The starting design, a minibinder of 65 residues, lay with a loop and two helices against a DUF3168 domain-containing protein from Kordiimonas sediminis. Structures and binding outcomes alike were computed predictions, not measurements.

Target sequence: MTRFAAGPLQAGVRDVLQASLPVMESIASLYDTVPETAVSPYLYFGASEEVAEDTKTLTGRSITFDLGIVAGSGGQCTVKSLFSLIDTALKDGGLAVSGWSLVSLSLVSARVDANQKTLQGTIAQRTTEGVLRYKALLFQQQS

Starting design: MSEEEEVLKRIKDNHIVNTTALKKLVKALIEEGDGEDDEAIQRFMREFGIDSKDFKRLVRLLEKQ

Computed backbone of the complex, before any changes:
Amino acid sequence: MTRFAAGPLQAGVRDVLQASLPVMESIASLYDTVPETAVSPYLYFGASEEVAEDTKTLTGRSITFDLGIVAGSGGQCTVKSLFSLIDTALKDGGLAVSGWSLVSLSLVSARVDANQKTLQGTIAQRTTEGVLRYKALLFQQQS
Amino acid sequence: MSEEEEVLKRIKDNHIVNTTALKKLVKALIEEGDGEDDEAIQRFMREFGIDSKDFKRLVRLLEKQ
């Protein structure tokens, strides 16, 4: 049994979000690594950090992780709606982390960026992106 | 609603919480801790945004269950 929760946590989150994709505003894909051929809209796993939060008898971990959202021309409304859908899925979707007891999951931040690419002084492309940052508190199940 | 139940509700308003796992964590903190100044208890209180009075209320609630 590994002392790191990051892998099991990502797998649990993937399972919950994958099951919820049919209701997520035309999102068809959740990526670990976003391929260059990816077509928006899609979700992806972003940055993460795992720190020790042990007690004297429990192996504890705190994990901060990002869920990225790329909405093409759908705009900020689509991203903000997806924030709510993702949060509901994580709350209600039976999130389980193999080998770990998940104590809590907290929203750290939700950020939306509207990006425009210009070509020769003209707006050539618009994208809207979002990043949800969560913090999970876990302790390792004892065998 | 009791004062103890209000503490848990405030925690649940700001966090997605597994109450069974929370109870196990709180039990470990109490049995192992060196009182209110214990570093792990202080980290717990900061994580959930509660003070020592609310932590004691939470302990009382979870021991009843």

In the binder's loop, Ile16 and Asn18 made backbone hydrogen bonds with Leu105 and Val103 of a target strand. From helix 2, Ala21, Leu22, Lys24, Leu25 and Ala28 covered a hydrophobic patch formed by target Leu58, Val103 and Phe139, while Phe48 of helix 3 met target Ser104 and Leu137. Binder Glu32, Asp34 and Arg43 engaged a polar target loop running from Glu53 to Thr57, and binder Glu47 paired with target Lys135.

The first design carried glutamine in place of Lys24 and alanine in place of Ile30, and was predicted to bind more tightly than the start. Gln24 rested on target Phe139 as lysine had, and position 30 made no lasting contact in either form. Elsewhere, binder Leu29 and Ala40 settled against target Thr55, while binder Glu32 lost target Thr57, so the benefit may have been indirect. Both swaps were carried forward.

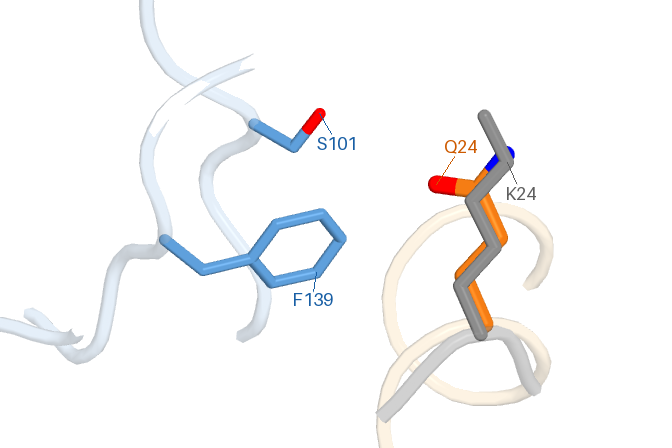
Glutamine in place of Lys24 near target Ser101 and Phe139, with the old side chain gray, the new one orange and target residues blue. In every panel, a dashed line is a polar contact in that particular model; the discussion ignores those that don't recur across predictions.

Taken together, aspartate in place of Ala40 and proline in place of Ser52 appeared to disfavor predicted binding relative to the best design so far. Asp40 exchanged packing on target Thr55 for a salt bridge and hydrogen bond with Lys56, but binder Gln24 and Leu25 lost target Phe139 and Val103, respectively. Proline, although outside the interface, may have disturbed helix 4.

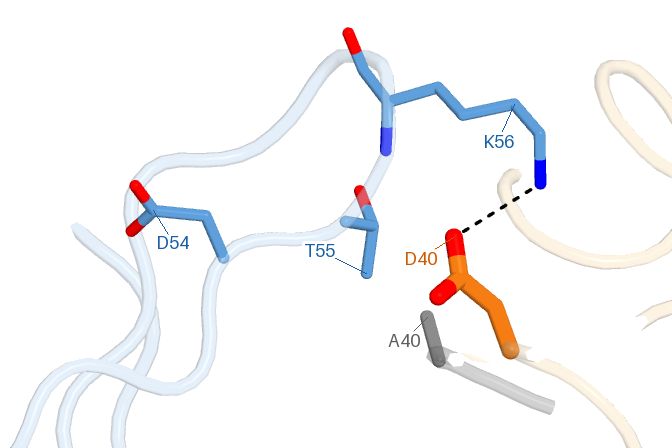
Aspartate in place of Ala40, beside target Asp54, Thr55 and Lys56.

Three swaps were then made: aspartate in place of both Glu32 and Ala40, and leucine in place of Arg57. Predicted binding was about unchanged, and none was kept. The shorter Asp32 moved from target Thr55 and Lys56 to Thr57, while Asp40 added a salt bridge with target Lys56, perhaps in compensation. Position 57 of the binder stayed clear of the target.

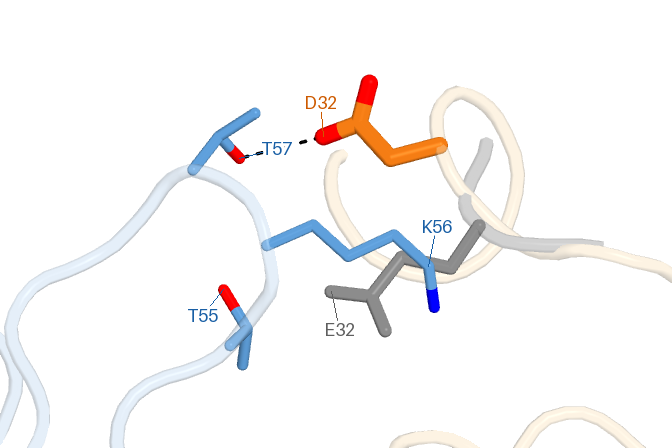
Aspartate in place of Glu32, with target Thr55, Lys56 and Thr57.

With alanine in place of Asn18 and phenylalanine in place of Leu25, the binder was predicted to hold far more loosely than the best design so far. Ala18 kept the backbone bond to target Val103, and Phe25 added target Thr55, Leu58 and Leu137 to leucine's contacts. Binder Ala40 and Arg43 lost some hold on the polar loop, but the contacts did not readily explain so large a decline.

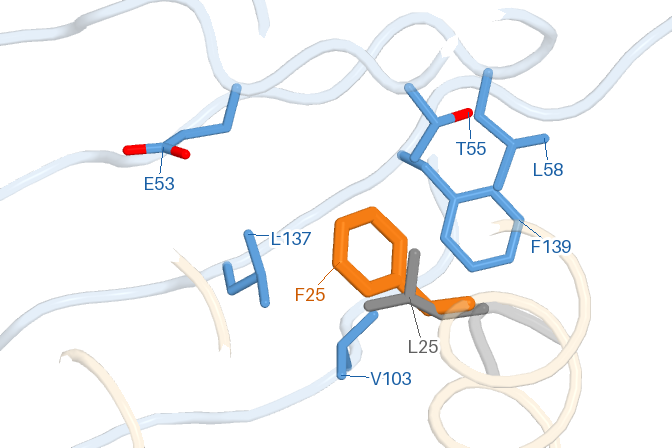
Phenylalanine in place of Leu25, among target Thr55, Leu58, Val103, Leu137 and Phe139.

As a set, phenylalanine in place of Leu22, asparagine in place of Asp38 and lysine in place of Arg43 appeared to weaken modelled binding. The first two left their contacts much as before. Lys43 retained the salt bridge with target Glu53 but lost the hydrogen bonds to the backbone of Glu53 and Asp54, suggesting that arginine's branched, multi-donor head supplied more than charge.

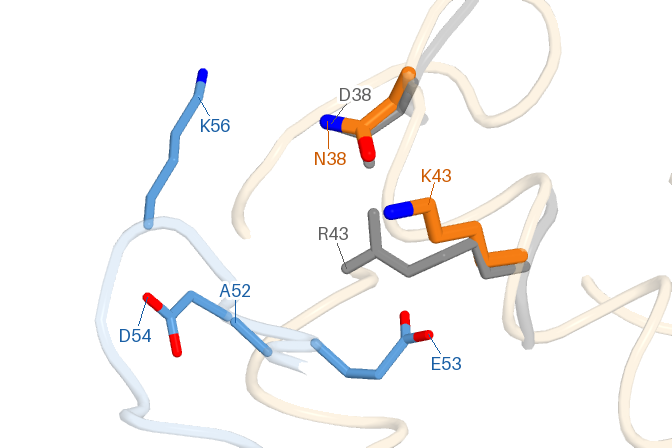
Lysine in place of Arg43 and asparagine in place of Asp38, near target Glu53, Asp54 and Lys56.

The binder next received tyrosine in place of Ile16, glutamate in place of Gln24 and isoleucine in place of Leu29. The predicted outcome was a decline. Each new residue kept its predecessor's target partners: Lys91 and Leu105 for Tyr16, Phe139 for Glu24, and Thr55 for Ile29. The contacts therefore offered no explanation, although a side chain of different shape can touch the same neighbors and still fit them less well.

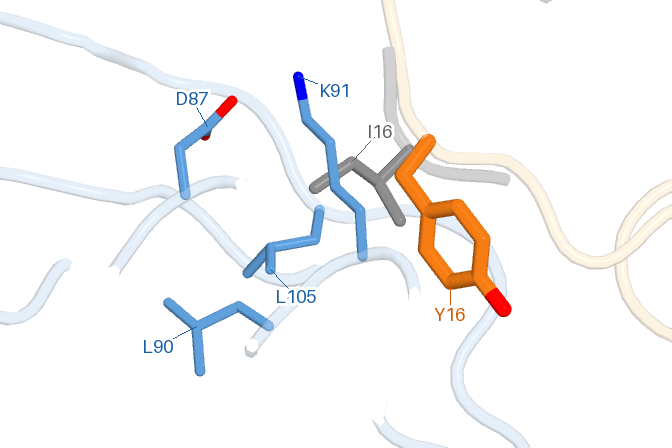
Tyrosine in place of Ile16, beside target Asp87, Leu90, Lys91 and Leu105.

Phenylalanine in place of Leu22 was evaluated with proline in place of Arg43, and the result was a far looser predicted binder than the best design so far. Phe22 stayed on target Val103, whereas Pro43 only grazed target Glu53, giving up arginine's salt bridge and hydrogen bonds. Binder Leu25 also parted from target Phe139. Lacking a backbone amide hydrogen, proline may have destabilized helix 3 as well, though its effect was not separated from that of Phe22.

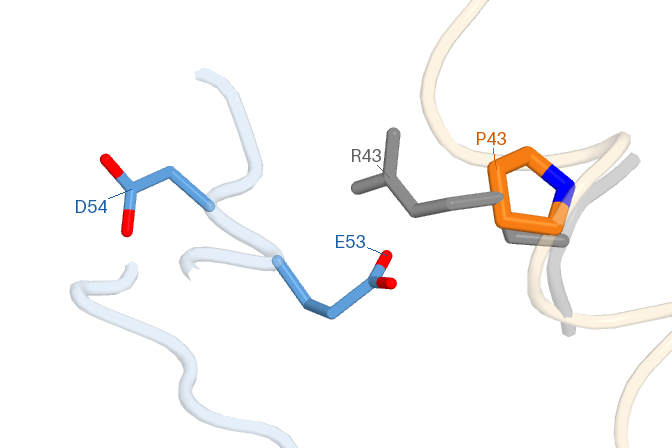
Proline in place of Arg43, with target Glu53 and Asp54.

In combination, threonine in place of Gln24 and arginine in place of Glu32 appeared to disfavor computed binding. Thr24 still lay against target Phe139. Arg32 bonded to target Lys56 through its own backbone, but glutamate's packing against Thr55 and Lys56 was gone. A positive side chain was plausibly a poor neighbor for that lysine.

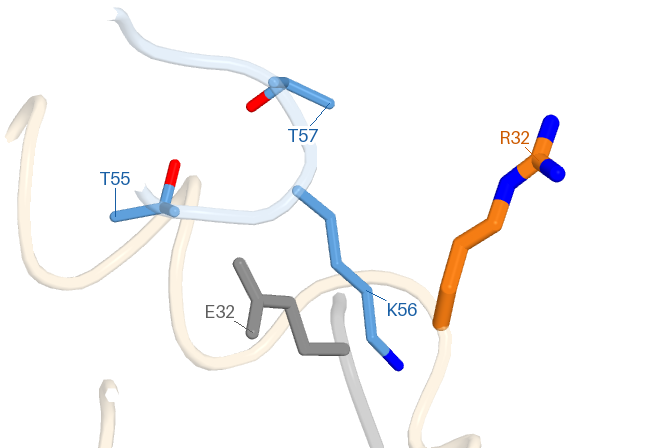
Arginine in place of Glu32, near target Thr55, Lys56 and Thr57.

Another design introduced isoleucine in place of Val17, glutamine in place of Leu25 and phenylalanine in place of Glu47. Predicted binding fell steeply. Ile17 settled on target Ser104, which valine had only brushed, but Gln25 lost target Val103 and kept only Phe139. Phe47 lay against target Lys135 and Leu137 at the cost of glutamate's salt bridge. Both a polar amide on the hydrophobic patch and the missing charge pair could have contributed.

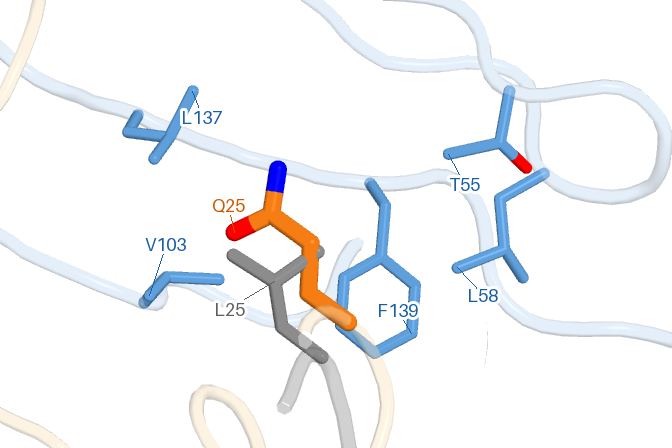
Glutamine in place of Leu25, among target Thr55, Leu58, Val103, Leu137 and Phe139.

A design with methionine in place of Leu29, glutamine in place of Glu32 and lysine in place of Arg43 was expected to bind far more loosely than the best design so far. Met29 touched target Thr55 as leucine had, while the uncharged Gln32 held on to target Lys56 but not Thr55. Lys43 again kept only the salt bridge with target Glu53. Loosening the grip on the polar loop at two points may have accounted for the size of the loss.

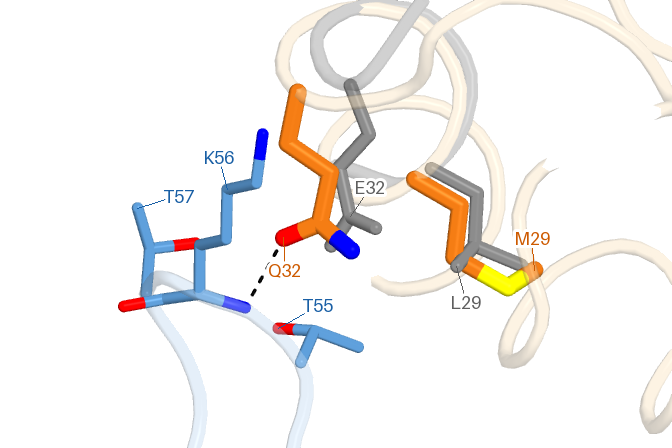
Glutamine in place of Glu32 and methionine in place of Leu29, beside target Thr55, Lys56 and Thr57.

Taken as a group, phenylalanine in place of Asn18, histidine in place of Ala28 and valine in place of Arg43 appeared strongly unfavorable to predicted binding. The binder could not be placed reliably on the target, so its new contacts were unknown. Valine could not have reproduced arginine's side-chain bonds to target Glu53 and Asp54, and histidine may have been crowded where alanine had met target Leu58, but either explanation remained conjecture.

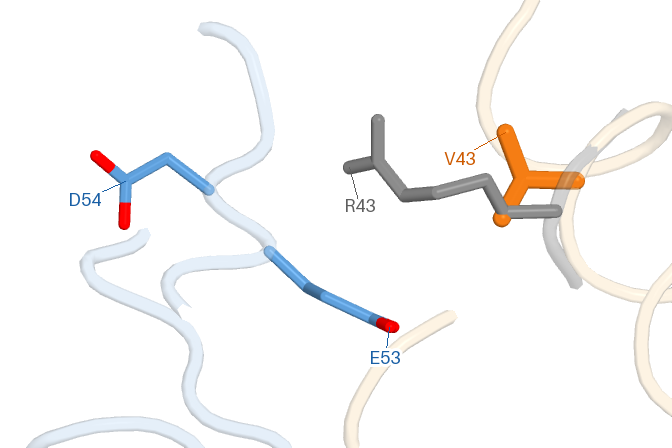
Valine in place of Arg43, laid onto the earlier design's pose near target Glu53 and Asp54.

The binder was then given tyrosine in place of Leu25, leucine in place of Lys27 and aspartate in place of Ala40. The predicted outcome was an improvement, and all three swaps were carried forward. Where leucine had touched target Val103 and Phe139, Tyr25 also reached Thr55, Leu58 and Leu137, its ring and hydroxyl seemingly suited to a hydrophobic patch with a polar rim. Asp40 kept target Thr55 and added a salt bridge with Lys56, while binder Glu32 shifted from target Thr55 back to Thr57. Position 27 remained outside the interface. No single swap could be credited, particularly as Asp40 had appeared twice without a gain and Phe25 had reached the same residues in a design that fared far worse.

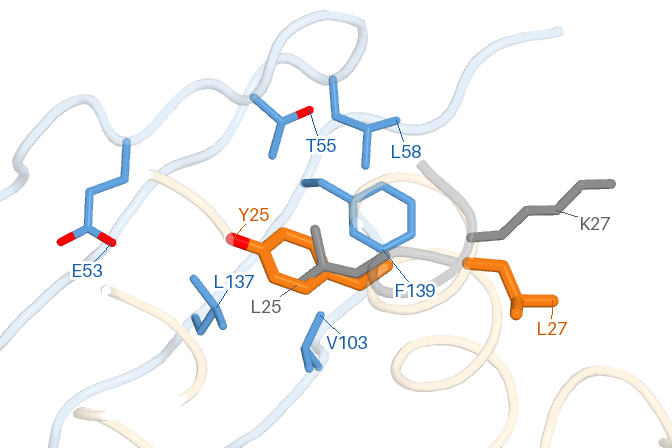
Tyrosine in place of Leu25 and leucine in place of Lys27, with target Thr55, Leu58, Val103, Leu137 and Phe139.

On this new background, arginine in place of Asn18, phenylalanine in place of Tyr25 and proline in place of Asp40 gave a looser predicted binder than the best design so far. Arg18 gained contacts with target Leu95 and Leu102, but Phe25 no longer reached target Leu58. Pro40 merely skimmed target Asp54, and the salt bridges from binder Asp38 and Asp40 to target Lys56 both disappeared. These losses probably outweighed what arginine added.

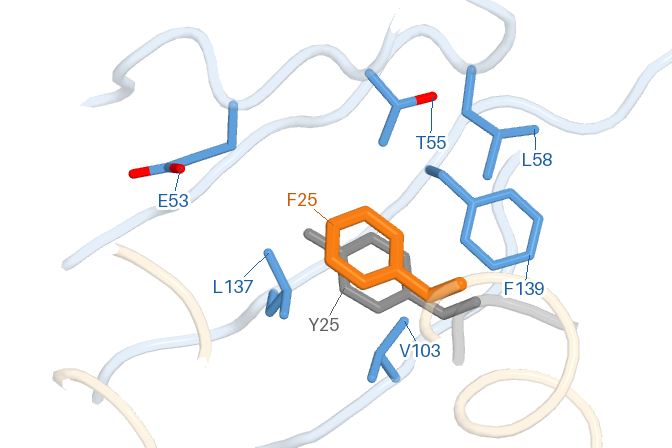
Phenylalanine in place of Tyr25, among target Thr55, Leu58, Val103, Leu137 and Phe139.

As a pair, aspartate in place of Asn18 and aspartate in place of Glu32 appeared roughly neutral for modelled binding, and neither was retained. Asp18 preserved the bond to target Val103, which required only the backbone. Asp32 lost the bond to the backbone of target Thr57 but still bonded to its side chain and lay against Lys56, suggesting that either acid could serve here.

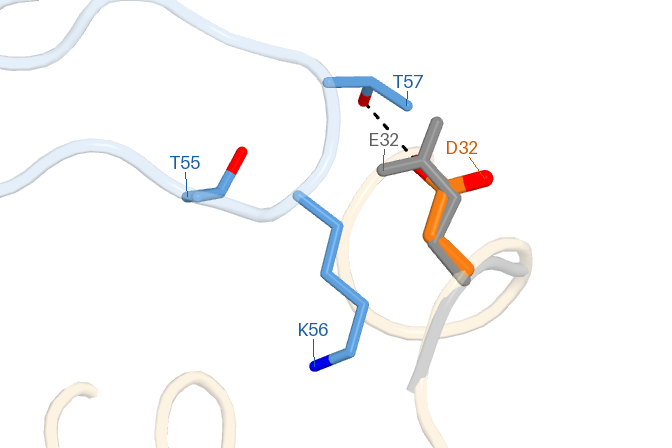
Aspartate in place of Glu32, beside target Thr55, Lys56 and Thr57.

A further design brought in tyrosine in place of Asn18, methionine in place of Leu22 and isoleucine in place of Glu47. Predicted binding hardly changed, and the best design so far stood. Tyr18 kept its backbone bond, spread over target Leu95 and Leu102 through Leu105, and bonded to the backbone of target Leu90. Met22 stayed on target Val103. Ile47, however, lost target Lys135 altogether, so a gain at one position may have offset a loss at another.

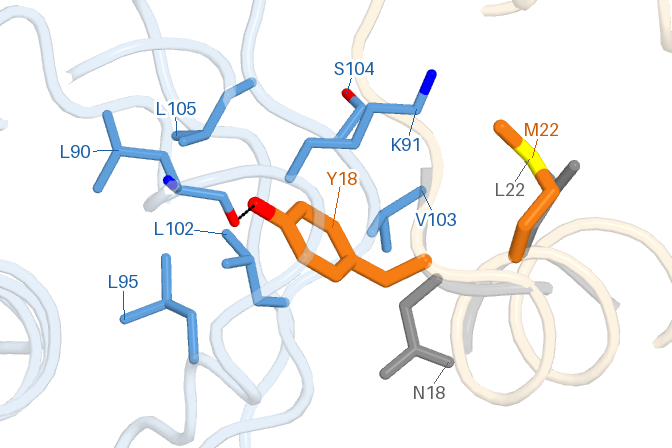
Tyrosine in place of Asn18 and methionine in place of Leu22, near target Leu90, Leu95 and Leu102 through Leu105.

Glutamate in place of Gln24 was evaluated with asparagine in place of Gly49, and the binder was predicted to hold about as tightly as the best design so far. Glu24 rested on target Phe139 as glutamine had, and position 49 made no persistent contact before or after. Because lysine, glutamine, threonine and glutamate all met that ring, the contact seemed to depend little on charge. Neither swap was kept.

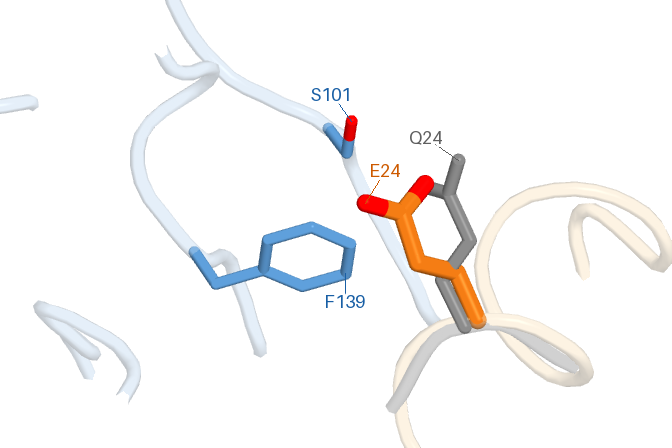
Glutamate in place of Gln24, with target Ser101 and Phe139.

The best design overall was thus the twelfth, with glutamine in place of Lys24, tyrosine in place of Leu25, leucine in place of Lys27, alanine in place of Ile30 and aspartate in place of Ala40. It was predicted to bind far more tightly than the start, and its interface was modelled with confidence.

Final design: MSEEEEVLKRIKDNHIVNTTALKQYVLALAEEGDGEDDEDIQRFMREFGIDSKDFKRLVRLLEKQ

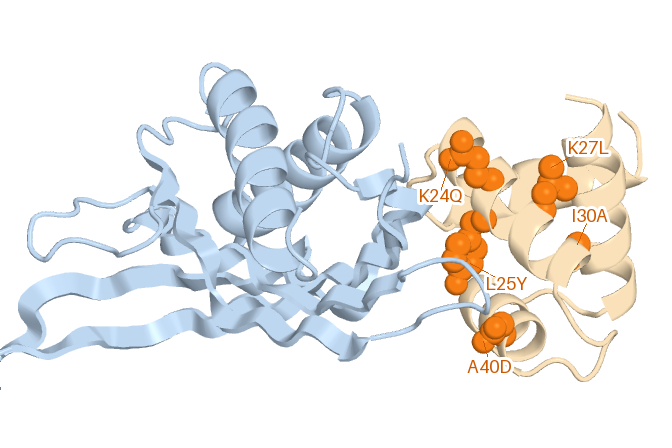
The whole final complex, with the target pale blue, the binder pale orange and side chains that differ from the start as orange spheres.

The predictions favored a binder that held this target along its strand, over its hydrophobic patch and at its polar loop. At the strand, binder positions 16 and 18 supplied backbone hydrogen bonds, with Ile16 adding nonpolar packing and position 18 accommodating asparagine, aspartate or tyrosine. Over the patch of target Leu58, Val103, Leu137 and Phe139, the favored arrangement was a broad tyrosine ring at binder position 25, surrounded by the nonpolar Ala21, Leu22, Ala28 and Phe48. At the loop, the models preferred complementary charges, with acids at binder positions 32 and 40 near target Lys56 and arginine at 43 against target Glu53; binder Glu47 made a similar pairing with target Lys135. Although swaps were never tested singly, the predictions argued most consistently against replacing Arg43, even with lysine. They also cautioned against glutamine at binder position 25, a neutral or positive residue at 32, and proline within the helices.